# Reading a nanobody interface through its mutations

The target is a peptidase A2 domain-containing protein from a Betaproteobacteria bacterium.

Target sequence: MQSVSTYSPASPASIPRVSARLAPTFTTPRPEGHLVLIGLGSRSDHVFGYVLIDSGADYVVLSEHSGLGAGIALPSKPTTTLSGVGGSVPAALMRGIDLEFQGFHIKADVMFDYSNSVDPLFGRSGILALQDLGMDQKDWHWNR

Starting nanobody, numbered sequentially along the chain: EVQLVESGGGLVQAGGSLRLSCVASGITDDLDDAAWYRQPPGNERDWVATIWDDGTFYADSVKGRFTVSRDNAKNTLYLQMNSLEPEDTATYYCWDYDNRIWGQGTLVTVSS

A model of the two together, with the target as the first chain:
Amino acid sequence: MQSVSTYSPASPASIPRVSARLAPTFTTPRPEGHLVLIGLGSRSDHVFGYVLIDSGADYVVLSEHSGLGAGIALPSKPTTTLSGVGGSVPAALMRGIDLEFQGFHIKADVMFDYSNSVDPLFGRSGILALQDLGMDQKDWHWNR
Amino acid sequence: EVQLVESGGGLVQAGGSLRLSCVASGITDDLDDAAWYRQPPGNERDWVATIWDDGTFYADSVKGRFTVSRDNAKNTLYLQMNSLEPEDTATYYCWDYDNRIWGQGTLVTVSS
């Protein structure tokens, strides 16, 4: 993972990409959106690129490394577990984290993965934050 | 000054075993919640195992072969590595969650 951020802040032209063509083995397209963890103070933003929107997951999931780099005041040790297919990993739930999704600033609860091994995921805590802005699934770009 | 020192690495044949140790010094708290990571040559540091709240957690690639444990009286974290494979070749690092520090690492080489 690159330690040096070249990310331009704030609002590049947000042209979402739909990745259905990159996953031809699926019978339906998988929704994705552009996700940024907003850096606090003098810390750099962490740009994830296009991240799977997964309504089966309770929370937005990001790595501990990305949280530390963005200046999130993470607990020194895990506070909970993140469970999924293939097992569980140590984690910490942080509330009200500033994110940029599809160019929109939202606040969402985030499960930070202390194993730093789970791919980023935009779960229901993020989806609900978008709904609070009045955004629904037809505002997402799918299979363009 | 807080320091972590790993030891127990070396050259071992595939199928063999090693036990790594990580000794903490200068820490005012016990080494309670800690992890092992490894860095294969030319690659990024990968998570291996965590001991936290008396529970243990393992990466899929090492489950059933590696066991993390600790001895609080000695401020020591252990990694028992059995059934070693060439893919386990890496520098192994101890991570202390409370102090957010790494050890210097101990090299494990598994020959086929």

Every structure and binding outcome here is a computed prediction, with no laboratory measurement behind it.

Trial 1. W52R/Y97N replaces aromatic residues in the binder's CDR2 and CDR3 with polar ones. The starting design has no reliable placement on the target, so neither old residue has a known partner. For this binder, the pair is predicted to hinder binding. The variant has no reliable placement either, which leaves no contacts to explain the decline. The starting design remains the baseline.

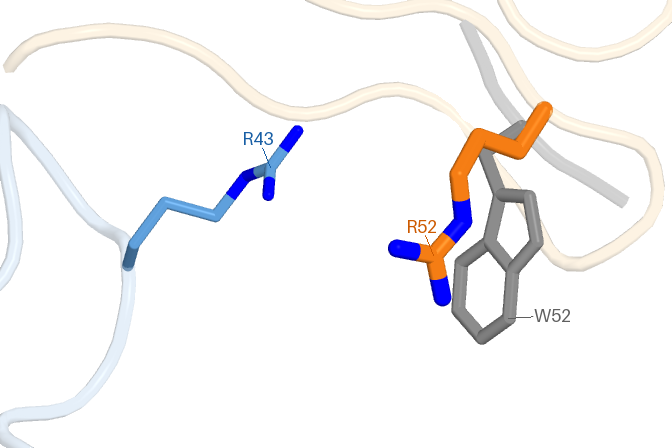
W52R near target R43, with the old binder laid onto the new pose and, as in all close-ups, the old side chain gray, the new one orange and target residues blue. Only one of the repeated predictions is pictured each time, with dashes for its possible hydrogen bonds; the text goes by what most predictions agree on, which may be fewer bonds.

Trial 2. F57V trades a CDR2 phenylalanine, whose contacts are likewise unknown, for a small branched side chain. With F57V in place, the binder is predicted to outbind the baseline. It now settles into a credible pose, with V57 against target P90. Valine and the proline ring are both compact and nonpolar, and the smaller side chain may let the surfaces fit together more easily. F57V is carried forward.

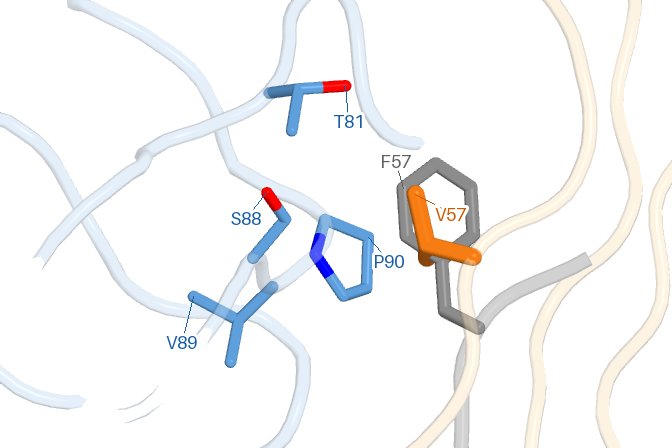
F57V with target T81, S88, V89 and P90.

Trial 3. D53H/Y97A changes the binder's D53, which forms a salt bridge with target K77, and its Y97, which rests against target S76, K77, P78 and Y114. The predicted result is a large setback. The variant cannot be placed with confidence. Histidine lacks the negative charge that complements lysine, and alanine offers little of tyrosine's broad surface, so either loss could be responsible. The baseline stays.

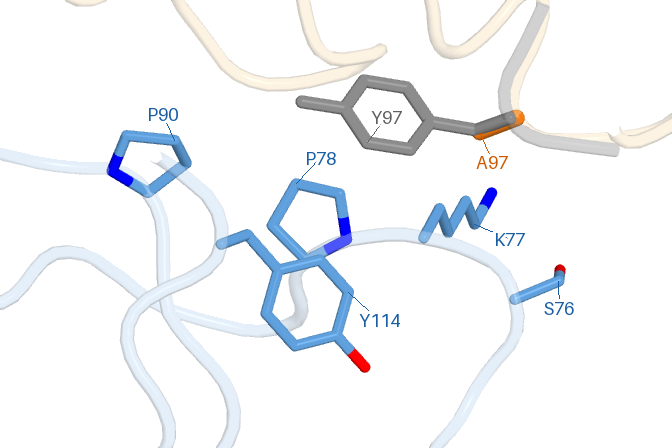
Y97A, overlaid on the earlier pose, with target S76, K77, P78, P90 and Y114.

Trial 4. W52Y/D54G alters CDR2. The binder's W52 lies against target P78 and P90 and hydrogen-bonds to the P78 backbone, while its D54 only grazes target T79. This variant is predicted to bind more strongly than the baseline. Y52 lies along target P78, T79 and T80, hydrogen-bonding to the backbone of T80 and T81 and to the T81 side chain. G54 makes no lasting contact, and the binder's V57 now reaches target V89. Tyrosine seems well suited to this threonine-rich strand because its hydroxyl can both donate and accept hydrogen bonds, though glycine may also help by loosening the loop. Both mutations are kept.

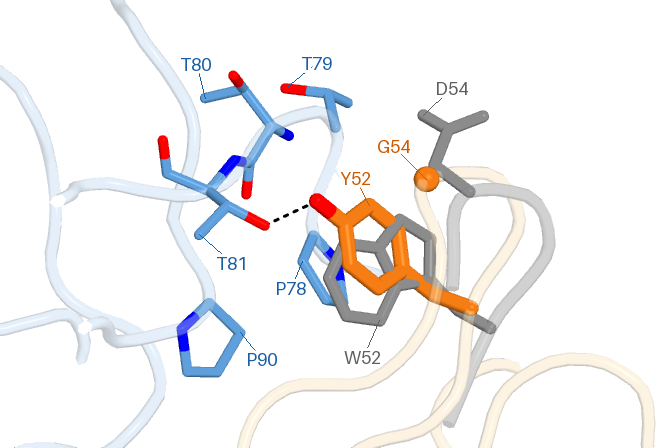
W52Y/D54G with target P78, T79, T80, T81 and P90.

Trial 5. D29S/G55N/D98N makes a change in each CDR. The binder's D29 and G55 have no persistent target partner, while its D98 hydrogen-bonds to target S76. Together, the mutations boost predicted affinity. S29 and N55 still make no lasting contact, and N98 keeps the bond to S76, so the contacts do not explain the gain. They do suggest that a neutral amide can serve this serine in place of an acid. All three mutations join the baseline.

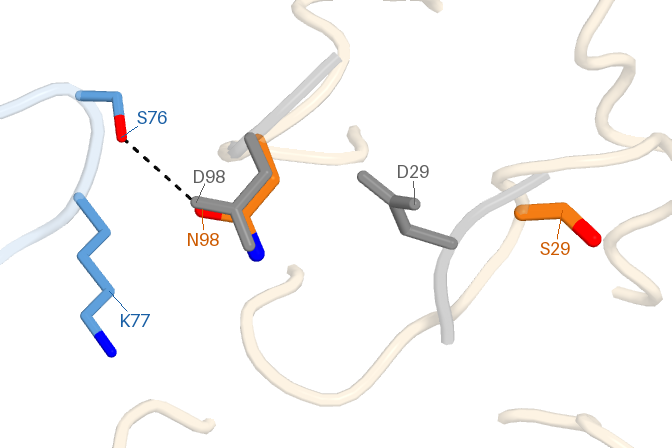
D98N and D29S with target S76 and K77.

Trial 6. Y52F/D53E/Y97F makes conservative swaps at the binder's Y52, bonded to target T80 and T81, its D53, paired with target K77, and its Y97, against target K77, P78 and Y114. What follows for predicted binding is severe impairment. F52 still lies along the strand and touches P90, but has no hydroxyl for hydrogen bonding. E53 keeps the salt bridge, F97 loses Y114, and the binder's N98 loses its bond to target S76. The missing polar contacts are a plausible cause, although no single mutation can be blamed. The baseline is unchanged.

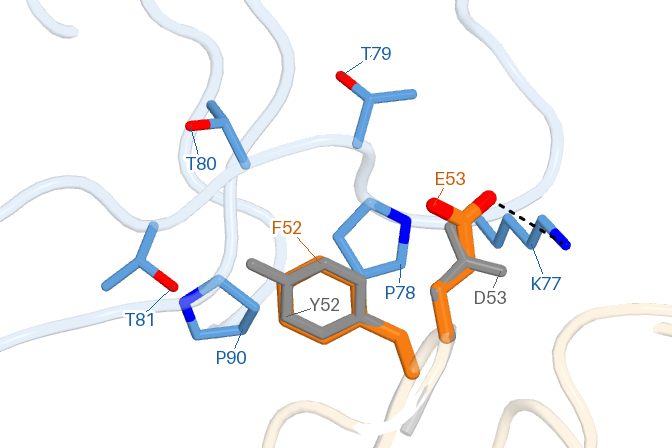
Y52F/D53E, with the old binder laid onto the new pose, beside target K77, P78, T79, T80, T81 and P90.

Trial 7. Y52F/V57F removes the hydroxyl that links the binder's Y52 to target T80 and T81, and enlarges its V57, which nestles against target T81, S88, V89 and P90. For this binder, the pair is predicted to hinder binding greatly. F57 touches the same residues as valine, but F52 retains only P78 and T79, and the pose shifts. The binder's K63 gains a hydrogen bond to the backbone of target G86, while its D53 and N98 lose their links to target K77 and S76. Extra bulk and lost hydrogen bonds may both displace the binder. Neither mutation is kept.

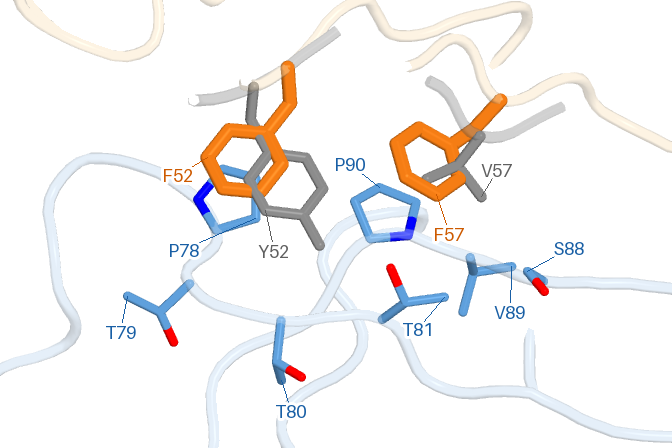
Y52F/V57F with target P78, T79, T80, T81, S88, V89 and P90.

Trial 8. D53E/Y97F lengthens the binder acid that pairs with target K77 and strips the hydroxyl from the ring against target K77, P78 and Y114. With these in place, the modelled binder falls far short of the baseline. No dependable pose emerges. Since Y52 is intact here, trial 6's loss need not come from Y52F alone. Preserving charge and aromaticity is apparently not enough, and the acid's length, the hydroxyl or both may matter. The baseline stays.

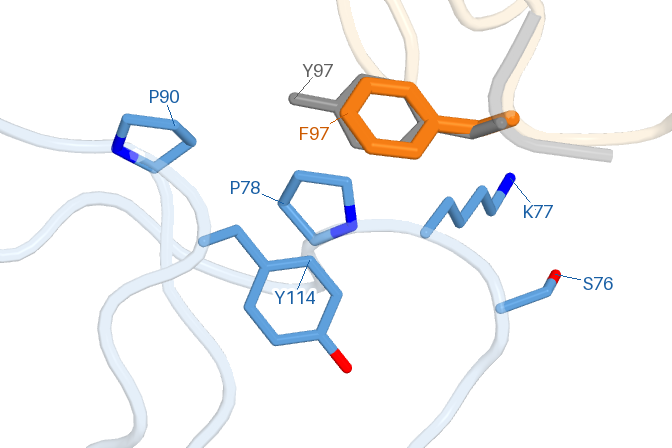
Y97F, overlaid on the earlier pose, with target S76, K77, P78, P90 and Y114.

Trial 9. T50K/Y52H/V57E reworks CDR2, where the binder's T50 touches target P90, its Y52 follows target P78 through T81, and its V57 meets target T81 and S88 through P90. The prediction is a major setback. The binder's position becomes uncertain. Burying lysine and glutamate near nonpolar P90 is probably costly, and histidine may be too short to reproduce tyrosine's hydrogen bonds. None is carried forward.

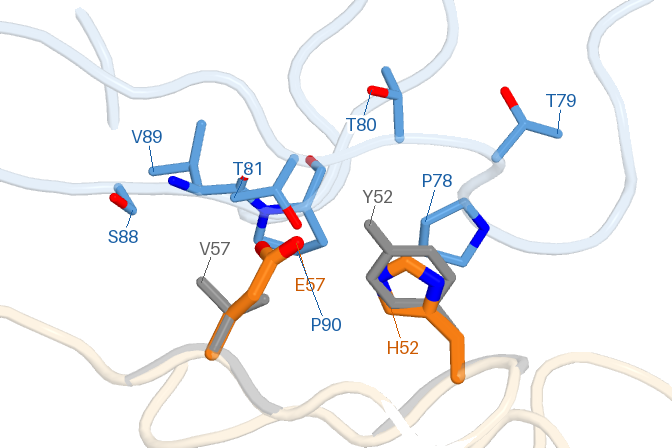
Y52H/V57E, overlaid on the earlier pose, with target P78, T79, T80, T81, S88, V89 and P90.

Trial 10. D53W, on its own, replaces the binder aspartate paired with target K77 with a large neutral ring system. This variant is predicted to bind more weakly than the baseline. W53 leans against K77, but the salt bridge is gone, as is the bond from the binder's N98 to target S76. Contact with the lysine seems an incomplete substitute for complementing its charge, and the added bulk may disturb nearby contacts. D53 stays.

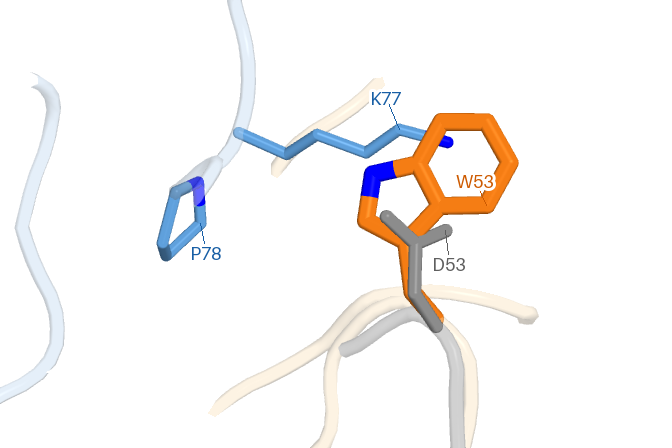
D53W with target K77 and P78.

Trial 11. D33N/Y97R/R100Y begins with the binder's D33, a CDR1 residue that also forms a salt bridge with target K77. The binder's Y97 rests on target K77, P78 and Y114, and its R100 only brushes target E64, L68 and S76. The combination severely compromises predicted affinity. No trustworthy pose remains. Neutralizing an acid while adding arginine beside K77 could turn attraction into repulsion, and the role of R100Y cannot be separated out. The baseline holds.

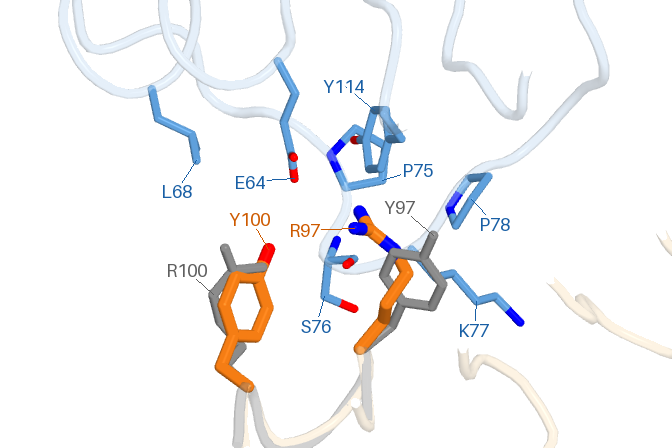
Y97R/R100Y, overlaid on the earlier pose, with target E64, L68, S76, K77, P78 and Y114.

Trial 12. D53S/Y97P changes the binder's D53, paired with target K77, and its Y97, which covers target K77, P78 and Y114. What follows is a steep drop in predicted binding. The variant has no convincing placement. Serine cannot form a salt bridge, while proline removes the aromatic surface and may bend CDR3. As in trial 3, the two effects are entangled. Both mutations are discarded.

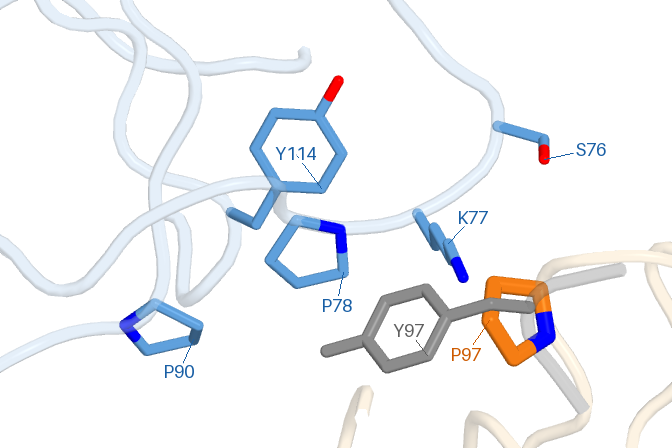
Y97P, overlaid on the earlier pose, with target S76, K77, P78, P90 and Y114.

Trial 13. V57S/N98Q alters the binder's V57, seated against target T81, S88, V89 and P90, and its N98, hydrogen-bonded to target S76. For this binder, the pair is expected to hinder binding substantially. The pose becomes unreliable. Serine gives up valine's nonpolar surface, so smallness alone may not suffice at 57, and glutamine's extra carbon could misplace the amide. The baseline is retained.

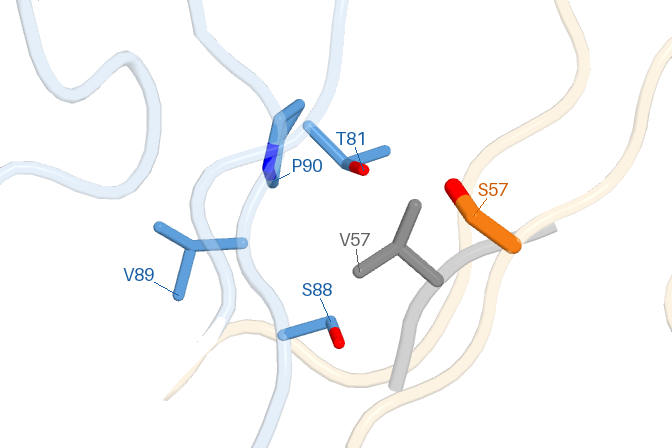
V57S with target T81, S88, V89 and P90.

Trial 14. T50V/Y52R/Y58L changes the binder's T50, against target P90, its Y52, bonded to target T80 and T81, and its Y58, which just skims target S88. With these in place, the binder is predicted to underperform the baseline by a wide margin. It finds no settled position. Valine resembles threonine in shape and Y58 is peripheral, so exchanging a rigid ring for a flexible, charged arginine is a natural suspect, though an unconfirmed one. The baseline stays.

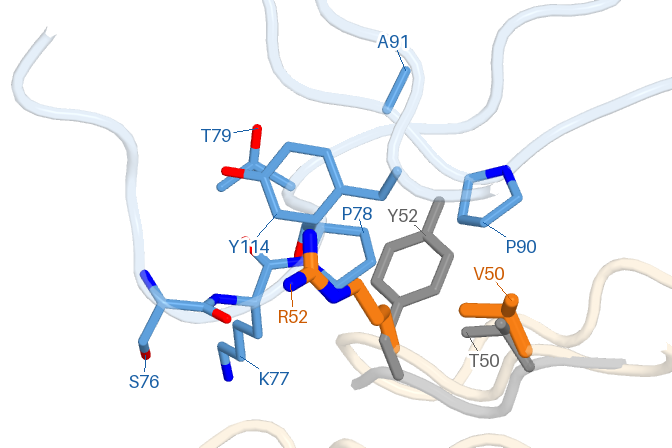
Y52R/T50V, overlaid on the earlier pose, with target K77, P78, T79, P90 and Y114.

Trial 15. T28I/Y52W/V57F changes the binder's T28, which has no regular target contact, and restores the starting residues at 52, beside target P78 through T81, and 57, beside target T81 and S88 through P90. The computed outcome is a large setback. Like the starting design, the variant lacks a reliable pose. This fits a preference for tyrosine and valine over the bulkier originals, although T28I could contribute. None is kept.

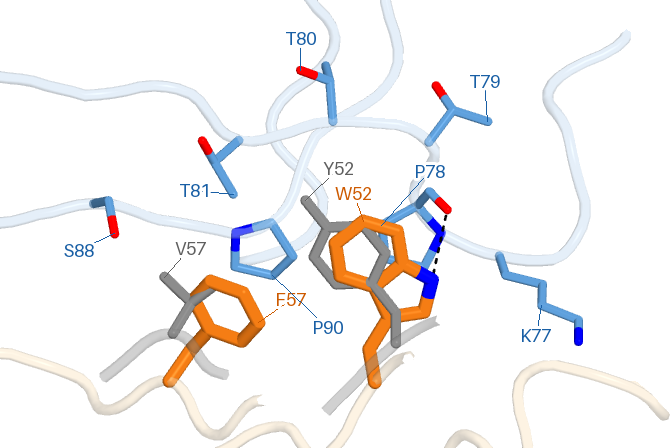
Y52W/V57F with target P78, T79, T80, T81, S88 and P90.

Trial 16. D33L/T50V/Y58F removes polar groups from the binder's D33, paired with target K77, its T50, touching target P90, and its Y58, at the fringe near target S88. This variant is predicted to bind far more weakly than the baseline. Its placement is unresolved. Leucine cannot balance the lysine's charge, which may be the main cost, but the two missing hydroxyls could matter too. The baseline is unchanged.

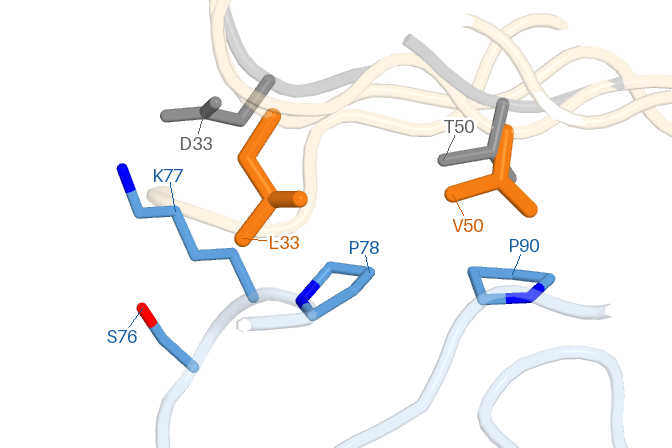
T50V/D33L, overlaid on the earlier pose, with target S76, K77, P78 and P90.

Trial 17. Y52R/D53Y replaces neighbors in the binder: Y52, bonded to target T80 and T81, and D53, paired with target K77. The mutations sharply compromise predicted affinity. No credible pose is found. A likely reason is that the pair removes both the tyrosine's fit along the strand and an acid facing K77, while adding positive charge nearby. Neither is carried forward.

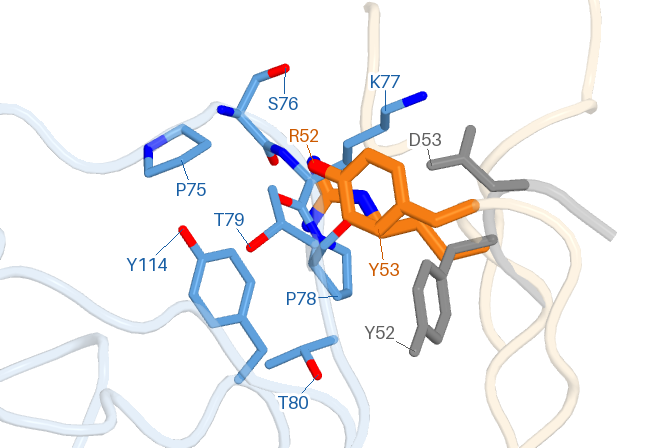
Y52R/D53Y, overlaid on the earlier pose, with target S76, K77, P78, T79, T80 and Y114.

The best design overall is the one from trial 5, carrying D29S/W52Y/D54G/G55N/F57V/D98N. It has a confidently modelled interface and is predicted to bind far better than the start.

Final sequence: EVQLVESGGGLVQAGGSLRLSCVASGITSDLDDAAWYRQPPGNERDWVATIYDGNTVYADSVKGRFTVSRDNAKNTLYLQMNSLEPEDTATYYCWDYNNRIWGQGTLVTVSS

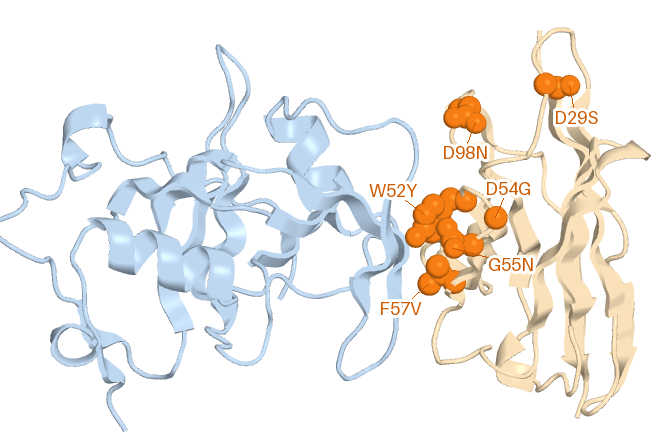
The final complex, with the target pale blue, the binder pale orange and side chains that differ from the start as orange spheres.

So what does this target want? Around its K77 loop, the predictions favor short acids at binder positions 33 and 53, a tyrosine at 97 against target K77, P78 and Y114, and an asparagine at 98 to hydrogen-bond with target S76. Along the target's T79 to T81 strand, they favor a tyrosine at binder position 52, with its ring for packing and its hydroxyl for hydrogen bonds.

Around target V89 and P90, the predictions favor compact, uncharged side chains: valine at binder position 57, with threonine at 50. The binder's framework also takes part, though it was never varied. Its W47 rests on target V89, P90 and S115, and its Y37 hydrogen-bonds to the backbone of target Y114.

The predictions argue against removing the acids or adding positive charge near target K77, placing charges beside target P90, putting a bulky ring at binder position 57, and dropping the hydroxyls of the binder's Y52 and Y97. Only F57V and D53W were tried alone, so positions 57 and 53 have the most direct support, and the other preferences are inferred from contacts and combined mutations.